# Designing an antibody Fv against a DUF2188 domain-containing protein

The target is a DUF2188 domain-containing protein from Enterobacteriaceae: MDNYHITKDGDKWKLQKEGNERPSKTATTKNEIVEEMREFMKDKTGSVKIHKEDGRIQEERTYQRKDDPKKSKG

The starting Fv (heavy chain H: and light chain L:, each numbered sequentially; unprefixed residues are the target's): VH: DVQLQESGPGLVKPSQSLSLTCSVTGYSISSSHEWSWIRQFPGNKLEWMGYIYGSGRTYFNPSLKSRFSITRDTSKNQFFLKLNSVTTEDTATYYCTRGAEDGFDPEFWGQGTSVTVSS VL: DIQLTQTTSSLSASLGDRVTISCRASQDIRKSLNWYQQKPDGTVKLLIYYASNLQSGVPSRFTASGSGRDYSLAISNLEQEDIATYFCQQSYDRPYTFGGGTKLEIK

Co-folded model of the target and the binder:
């Protein structure tokens, strides 16, 4: 199960997988990074902890890929 | 392998519209990646033009204003560039790219197609 | 827009040499910087992502570092195949932007 975080990083927000150096997505606003997260996670199994600006966790969302689009289609 | 291939006219007259196709094989353009157009002017300057997501949402470089659009046809696994009202300053090599698997940086590039805008 | 400056537009070096290419951003880009190689035939490959991470399939003689505004790419043990133009590119903020390129020639 892959674990991601949405955190504020300077003047930006980032979506980042635990253990990775590179963010998976970045955005200028929190609303934007949440939209990026939904798109990014639609074909993945994992969880995303969404943080407040002060660093505390606000909520967690979980995702479950039922079918592999590549495997199912091909 | 994912492969990207640009196609379209090599010569366009000023004031006309430029249309290019990126044909993608080995991967679905409906996937959650940034599918981008990048161009390189004479003199080597590179300009990121914009992208379309697998969902169809787009982001464009403001420098192109309302002249530029990206569309797609998921049944053909292709995405498209349209640039209106071209001038000689739009002469460039045009590349299409896919963003990284666990990121967004342009990771896979097509071979490029040369476009000249001339009378 | 975030500007990237590669002050050296061309380099000439010998096989086996080590060269370093610099890139300076107009603001702190928090390591959101990539390096690309463009061969003379126009093909482009990602070499380094997120300041210092080597892309799969890229020889270990390529290394990179940097943070804040200042970044560099180093190529050790230069080979003939390294003849190319090298571009830095930032992905910190849209629109993404590129440096002006540094052309490497082997004498």
């Amino acid at each position: 199960m892959d674990n991601y975080h949405i955190t504020k990083d300077g003047d930006k927000w980032k979506l980042q997988k635990e253990g990775n150096e590179r963010p998976s997505k970045t955005a200028t606003t929190k609303n934007e990074i949440v939209e990026e997260m939904r798109e990014f996670m639609k074909d993945k199994t994992g969880s995303v902890k969404i943080h407040k600006e002060d660093g505390r966790i606000q909520e967690e969302r979980t995702y479950q890929r039922k079918d592999d689009p590549k495997k199912s289609k091909g | 392998d994912v492969q990207l291939q640009e196609s379209g006219p090599g010569l366009v007259k000023p004031s006309q519209s430029l249309s290019l196709t990126c044909s993608v094989t080995g991967y679905s353009i409906s996937s959650s990646h940034e599918w981008s157009w990048i161009r390189q002017f004479p003199g080597n300057k590179l300009e990121w033009m914009g992208y379309i997501y697998g969902s169809g949402r787009t982001y464009f470089n403001p420098s192109l204003k309302s002249r530029f659009s990206i569309t797609r046809d998921t049944s053909k696994n292709q995405f498209f560039l349209k640039l209106n009202s071209v001038t000689t300053e739009d002469t460039a090599t045009y590349y299409c790219t896919r963003g990284a698997e666990d990121g967004f940086d342009p990771e896979f590039w097509g071979q490029g197609t040369s476009v000249t805008v001339s009378s | 827009d975030i500007q990237l400056t590669q002050t050296t537009s061309s380099l000439s070096a010998s096989l086996g040499d080590r060269v370093t290419i610099s890139c300076r951003a107009s603001q702190d880009i928090r390591k959101s910087l990539n390096w690309y190689q463009q061969k003379p035939d126009g093909t482009v490959k990602l070499l380094i992502y997120y300041a210092s991470n080597l892309q799969s399939g890229v020889p270990s003689r390529f290394t990179a570092s940097g943070s804040g505004r200042d970044y560099s790419l180093a190529i050790s043990n230069l080979e003939q195949e390294d003849i190319a133009t090298y571009f830095c590119q930032q992905s910190y903020d849209r629109p993404y932007t590129f440096g002006g390129g540094t052309k490497l020639e082997i004498k």

All structures and binding effects here, however plausible, are computed rather than measured.

## Around target R22 and K25

H:E34 forms a salt bridge with K25, and framework residue L:Y49 rests against R22. Is the H:E34P+L:Y49F variant a weaker or stronger partner for the target?

Result: Apparently neither, as modelled. The bridge goes, but L:F49 still meets R22, and new hydrogen bonds to K25, E36 and K42 may compensate. The parent sequence stays.

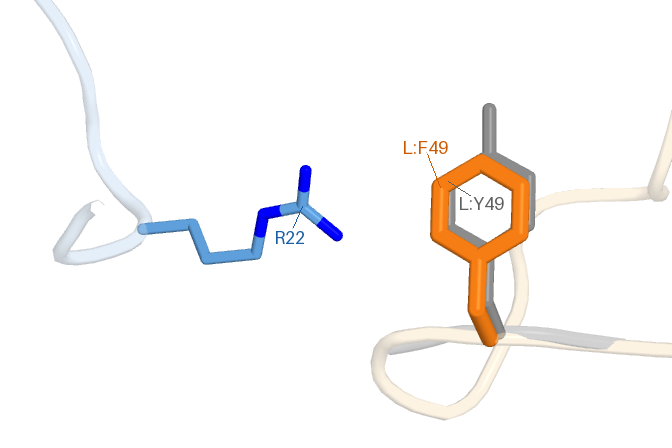
L:Y49F beside R22, with the old binder overlaid on the new pose (old side chain gray, new orange, target blue). The close-ups each come from a single predicted structure, whose polar contacts are dashed; the text counts only contacts that most of the models share.

In CDR-H3, H:G103 grazes P23–K25 while H:F104 lies against S24–T26. After H:G103D+H:F104N, does the binder bind more or less avidly?

Result: Less avidly, predictions suggest. H:D103 pairs with R22, but H:D105 stops doing so, and H:N104 packs only against K25. Losing the ring's broad contact with this strand may be the cost.

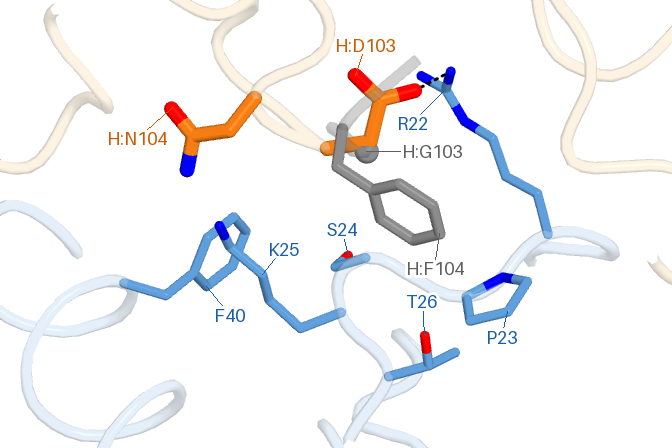
H:G103D+H:F104N near R22–T26 and F40.

## CDR-L3 and the heavy-chain loops

H:A100 brushes R22, L:S91 has no stable contact, and L:Y92 packs against K12 and hydrogen-bonds to it through its backbone. Does H:A100L+L:S91V+L:Y92R make a weaker binder?

Result: No, predicted binding is unchanged. L:R92 gains a salt bridge with D9, perhaps offset by the lost H:D105–R22 pair. The other two new residues hardly reach the target.

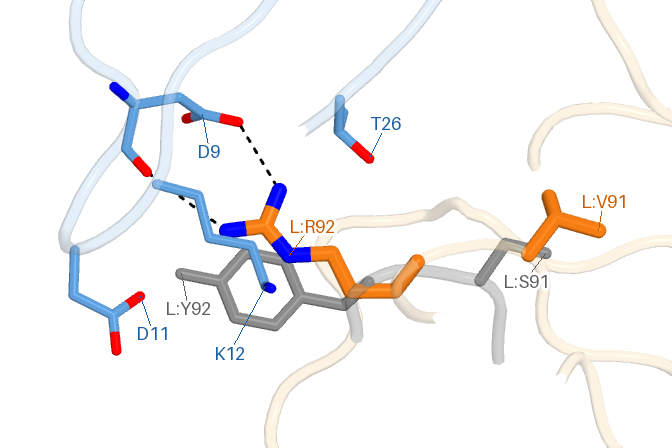
L:S91V+L:Y92R near D9, K12 and T26.

In CDR-H2, H:Y51 makes no lasting contact and H:S55 hydrogen-bonds to E39. Should H:Y51R+H:S55N be avoided?

Result: Not necessarily; it is predicted to be neutral. H:R51 pairs with E36, and H:N55 holds E39 through packing and a backbone hydrogen bond. The contacts do not explain why the added bridge brings no gain.

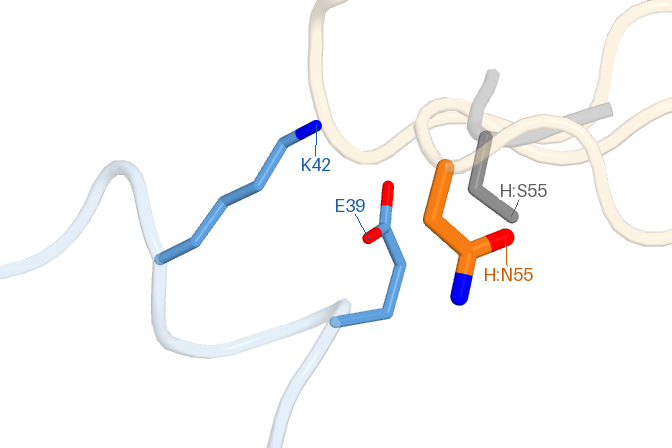
H:S55N near E39 and K42.

L:S91 still makes no stable contact, and L:Y92 still lies against K12. Is the L:S91N+L:Y92L variant a weaker or stronger partner?

Result: Neither, by prediction. L:L92 keeps the K12 packing, L:N91 skims T26, and L:R30 shifts its salt bridge from D9 to D11. Several long side chains seem able to cover K12 from L:92.

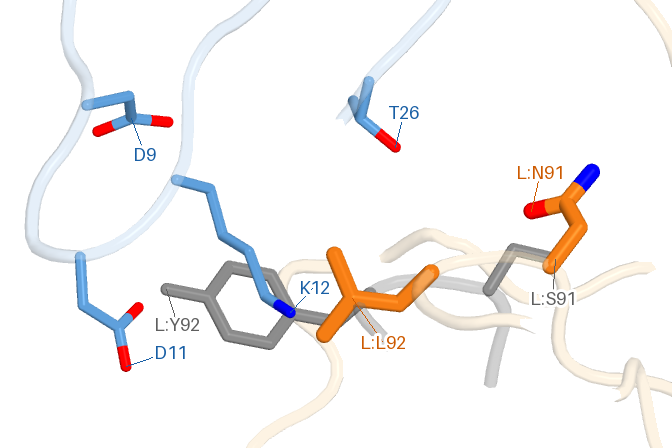
L:S91N+L:Y92L near D9, D11, K12 and T26.

H:Y27 packs against K70, and H:D102 lightly touches a patch including K17 and R22. After H:Y27S+H:D102Y, is binding more or less avid?

Result: Less avid in the model. H:S27 loses K70, H:Y102 makes only glancing contacts, and H:E34 sits near the like-charged E36. Either the lost packing or the removal of an acid from a basic patch could be responsible.

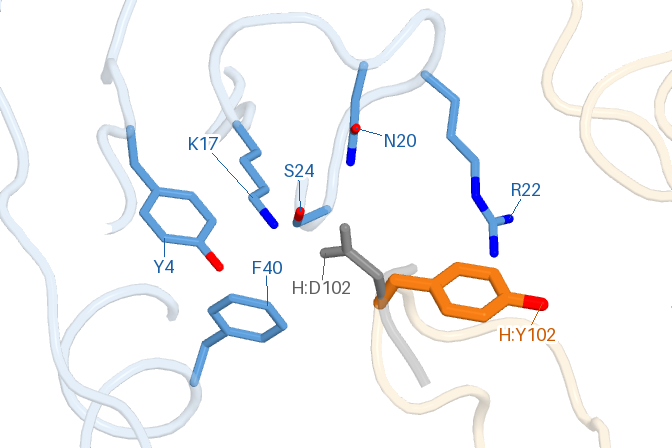
H:D102Y near K17, R22, S24 and F40.

## CDR-H2 and the acidic helix

H:Y53 packs against and hydrogen-bonds to both K25 and E36, while L:S91 remains out of contact. Does H:Y53F+L:S91T make a weaker binder?

Result: No, a stronger one is predicted, and it becomes the parent sequence. H:F53 packs against E39, whose backbone gains a hydrogen bond from H:S32; L:T91 makes no stable contact. Without its hydroxyl the ring may settle better along the helix, though neither mutation is tested alone.

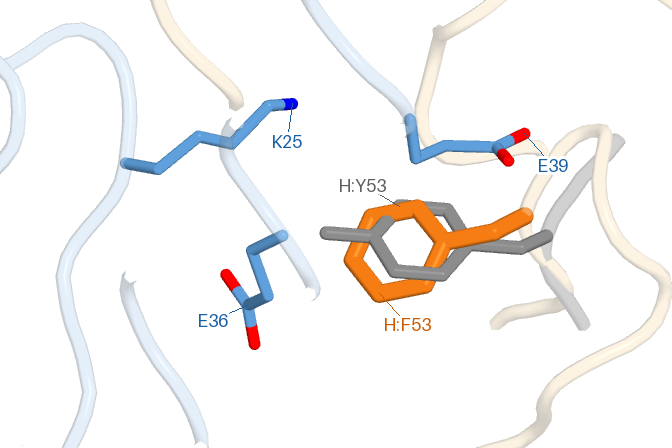
H:Y53F near K25, E36 and E39.

In this parent, H:Y59 hydrogen-bonds to E36, H:E101 pairs with K44, and L:D93 pairs with K12. Should H:Y59F+H:E101P+L:D93S be avoided?

Result: Yes, predicted binding drops. All three polar links disappear, leaving only faint contacts. Their combined loss is the likely cause.

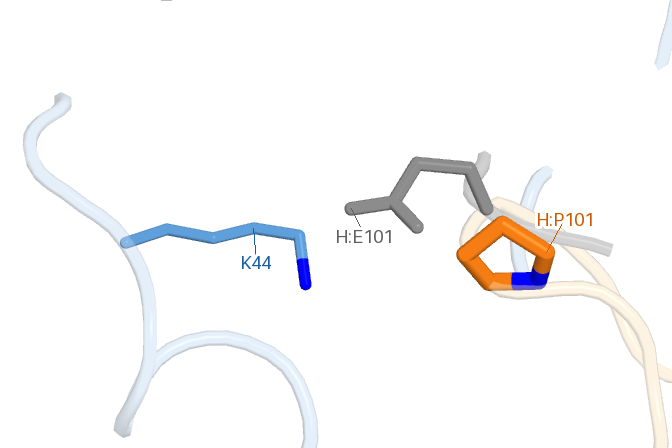
H:E101P near K44.

H:E34 pairs with K25, and H:F53 rests on E39. Is the H:E34R+H:F53Y variant a weaker or stronger partner?

Result: Weaker, the model suggests. H:R34 pairs with E36 but sits close to the positive K25. H:Y53 regains its E36 hydrogen bond, while H:D102 loses its links to Y4 and K17. Charge repulsion and the restored hydroxyl could both contribute.

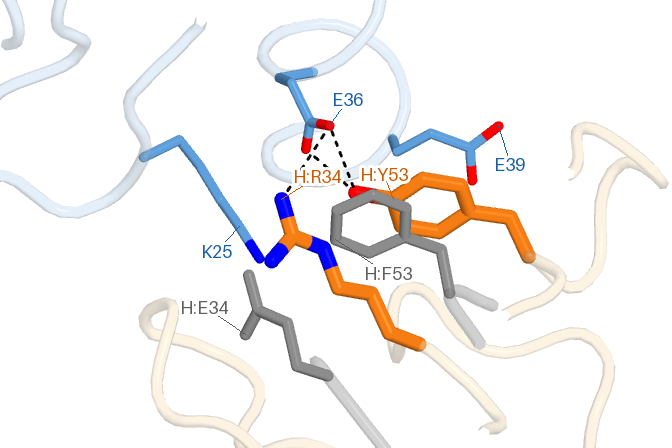
H:E34R+H:F53Y near K25, E36 and E39.

The parent retains H:E34 on K25 and H:F53 on E39. After H:E34R+H:F53H, is binding more or less avid?

Result: Much less avid, by prediction, and no reliable pose emerges. Only H:53 differs from the previous design, so the smaller, more polar histidine seems to suit it less than tyrosine, at least alongside H:R34.

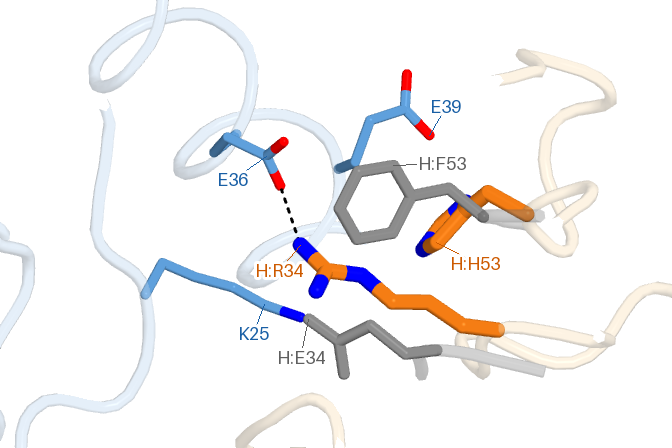
H:E34R+H:F53H near K25, E36 and E39.

## CDR-H3 and its surroundings

H:G26 has no lasting contact, H:Y59 hydrogen-bonds to E36, and H:G103 skims R22–K25. Does H:G26L+H:Y59R+H:G103D make a weaker binder?

Result: No, it is predicted to be stronger and becomes the parent sequence. H:R59 forms a salt bridge with E36, H:D103 hydrogen-bonds along the N20–R22 loop, and H:L26 just reaches S72. The first two plausibly share the gain. H:G103D also appeared in a design predicted to be weaker, so its value may depend on accompanying residues such as H:F104.

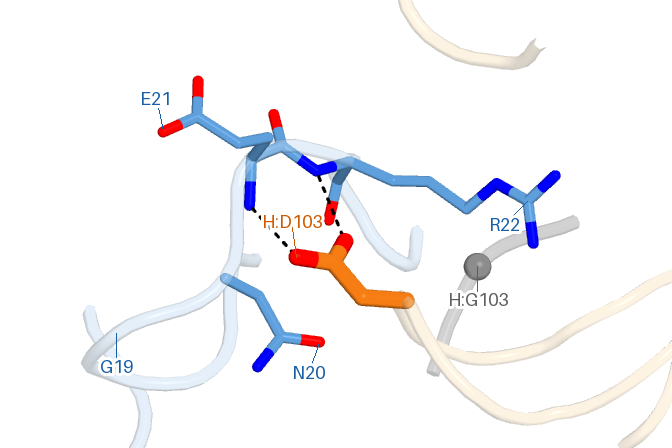
H:G103D beside G19–R22, with the old binder overlaid on the new pose.

H:E34 holds K25, while H:E101 pairs with K44, packs against F40 and bonds to S24 through its backbone. Should H:E34A+H:E101F be avoided?

Result: Yes, predicted binding falls sharply. The binder adopts a different pose, with H:A34 grazing N31 and H:F101 grazing K30. An earlier design tolerated losing the H:E34 bridge, so the trouble may be the bulky nonpolar ring at H:101, or losing both lysine partners at once.

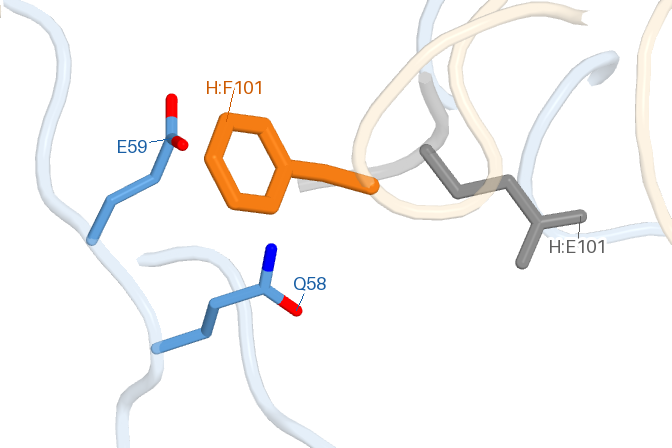
H:E101F near Q58 and E59, with the old binder overlaid on the new pose.

H:E101 retains its contacts with S24, F40 and K44, and L:S32 makes no stable contact. Is the H:E101Q+L:S32Y variant a weaker or stronger partner?

Result: Stronger, as modelled, and it becomes the parent sequence. H:Q101 keeps all three partners, now holding K44 by a hydrogen bond. L:Y32 hydrogen-bonds to D9 and packs against D9, P23 and T26. Filling that space probably helps, though the two effects are not separated.

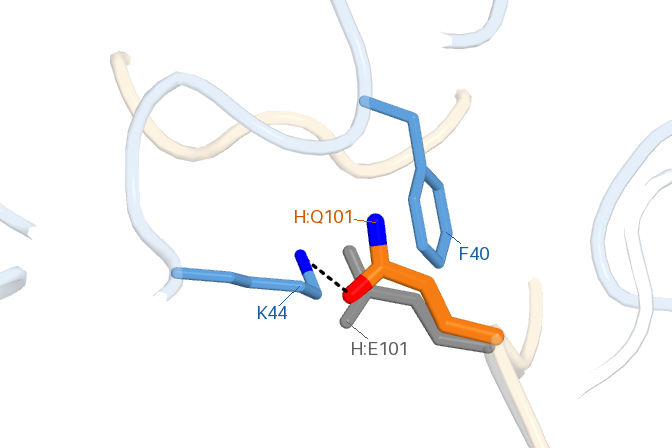
H:E101Q near F40 and K44.

## CDR-H1, CDR-H2 and CDR-L2

H:L26 brushes S72 and K73, and H:F53 now packs against K25, E36 and E39. After H:L26I+H:F53P, is binding more or less avid?

Result: Far less avid, predictions suggest. Neither new residue keeps a stable contact, and H:D102 stops packing against K17. Proline probably cannot replace the ring's broad surface and may distort the loop.

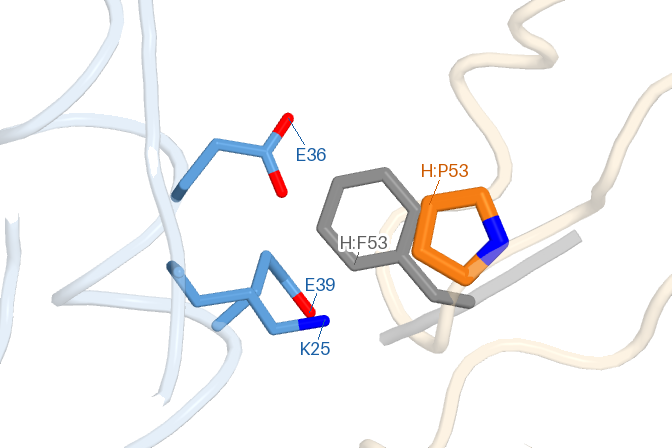
H:F53P near K25, E36 and E39.

H:L26 still grazes S72 and K73, while L:Y50 lies against E21 and P23. Does H:L26S+L:Y50F make a weaker binder?

Result: No, computed binding is about the same, and the parent stays. H:S26 leaves the target, and L:F50 covers E21–P23. Both the leucine and the hydroxyl appear dispensable.

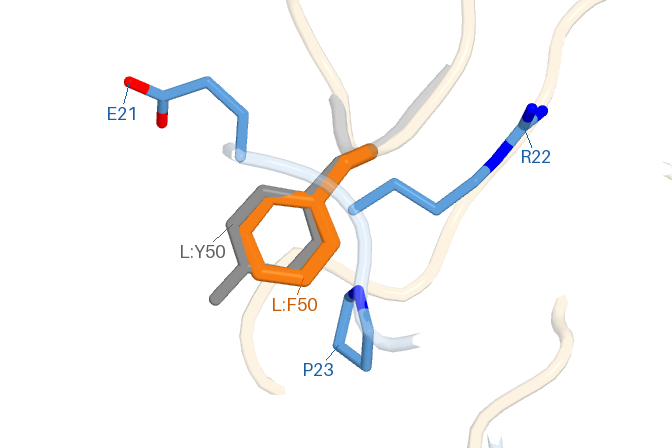
L:Y50F beside E21, R22 and P23.

## What the target wants

The best design carries H:G26L+H:Y53F+H:Y59R+H:E101Q+H:G103D+L:S32Y+L:S91T and is predicted, with a confidently modelled interface, to bind far better than the start.

Its sequence: VH: DVQLQESGPGLVKPSQSLSLTCSVTLYSISSSHEWSWIRQFPGNKLEWMGYIFGSGRTRFNPSLKSRFSITRDTSKNQFFLKLNSVTTEDTATYYCTRGAQDDFDPEFWGQGTSVTVSS VL: DIQLTQTTSSLSASLGDRVTISCRASQDIRKYLNWYQQKPDGTVKLLIYYASNLQSGVPSRFTASGSGRDYSLAISNLEQEDIATYFCQQTYDRPYTFGGGTKLEIK

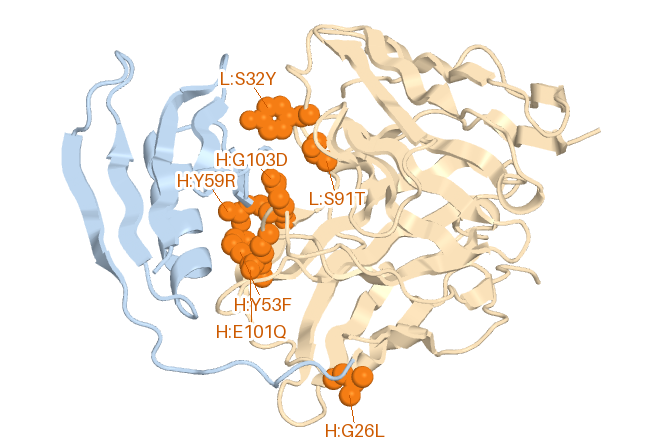
The final complex, with the target pale blue, the binder pale orange and the changed side chains as orange spheres.

Along the acidic helix, the predictions favor phenylalanine at H:53, spanning K25, E36 and E39, with arginines at H:57 and H:59 facing E35 and E36. In CDR-H3 they favor polar residues: glutamine at H:101 for K44, aspartate at H:102 for K17, and aspartate at H:103 along N20–R22, with H:F104 retained.

On the light chain, they favor tyrosine at L:32 across D9, P23 and T26, rings at L:49 and L:50 over E21–P23, and the charge pairs L:R30–D9 and L:D93–K12. Positions H:26, L:91 and L:92 appear tolerant.

The predictions argue against arginine at H:34 beside K25, histidine or proline at H:53, proline or phenylalanine at H:101, tyrosine at H:102, and removing several polar links together. Because every design combines mutations, these preferences at single positions remain inferences.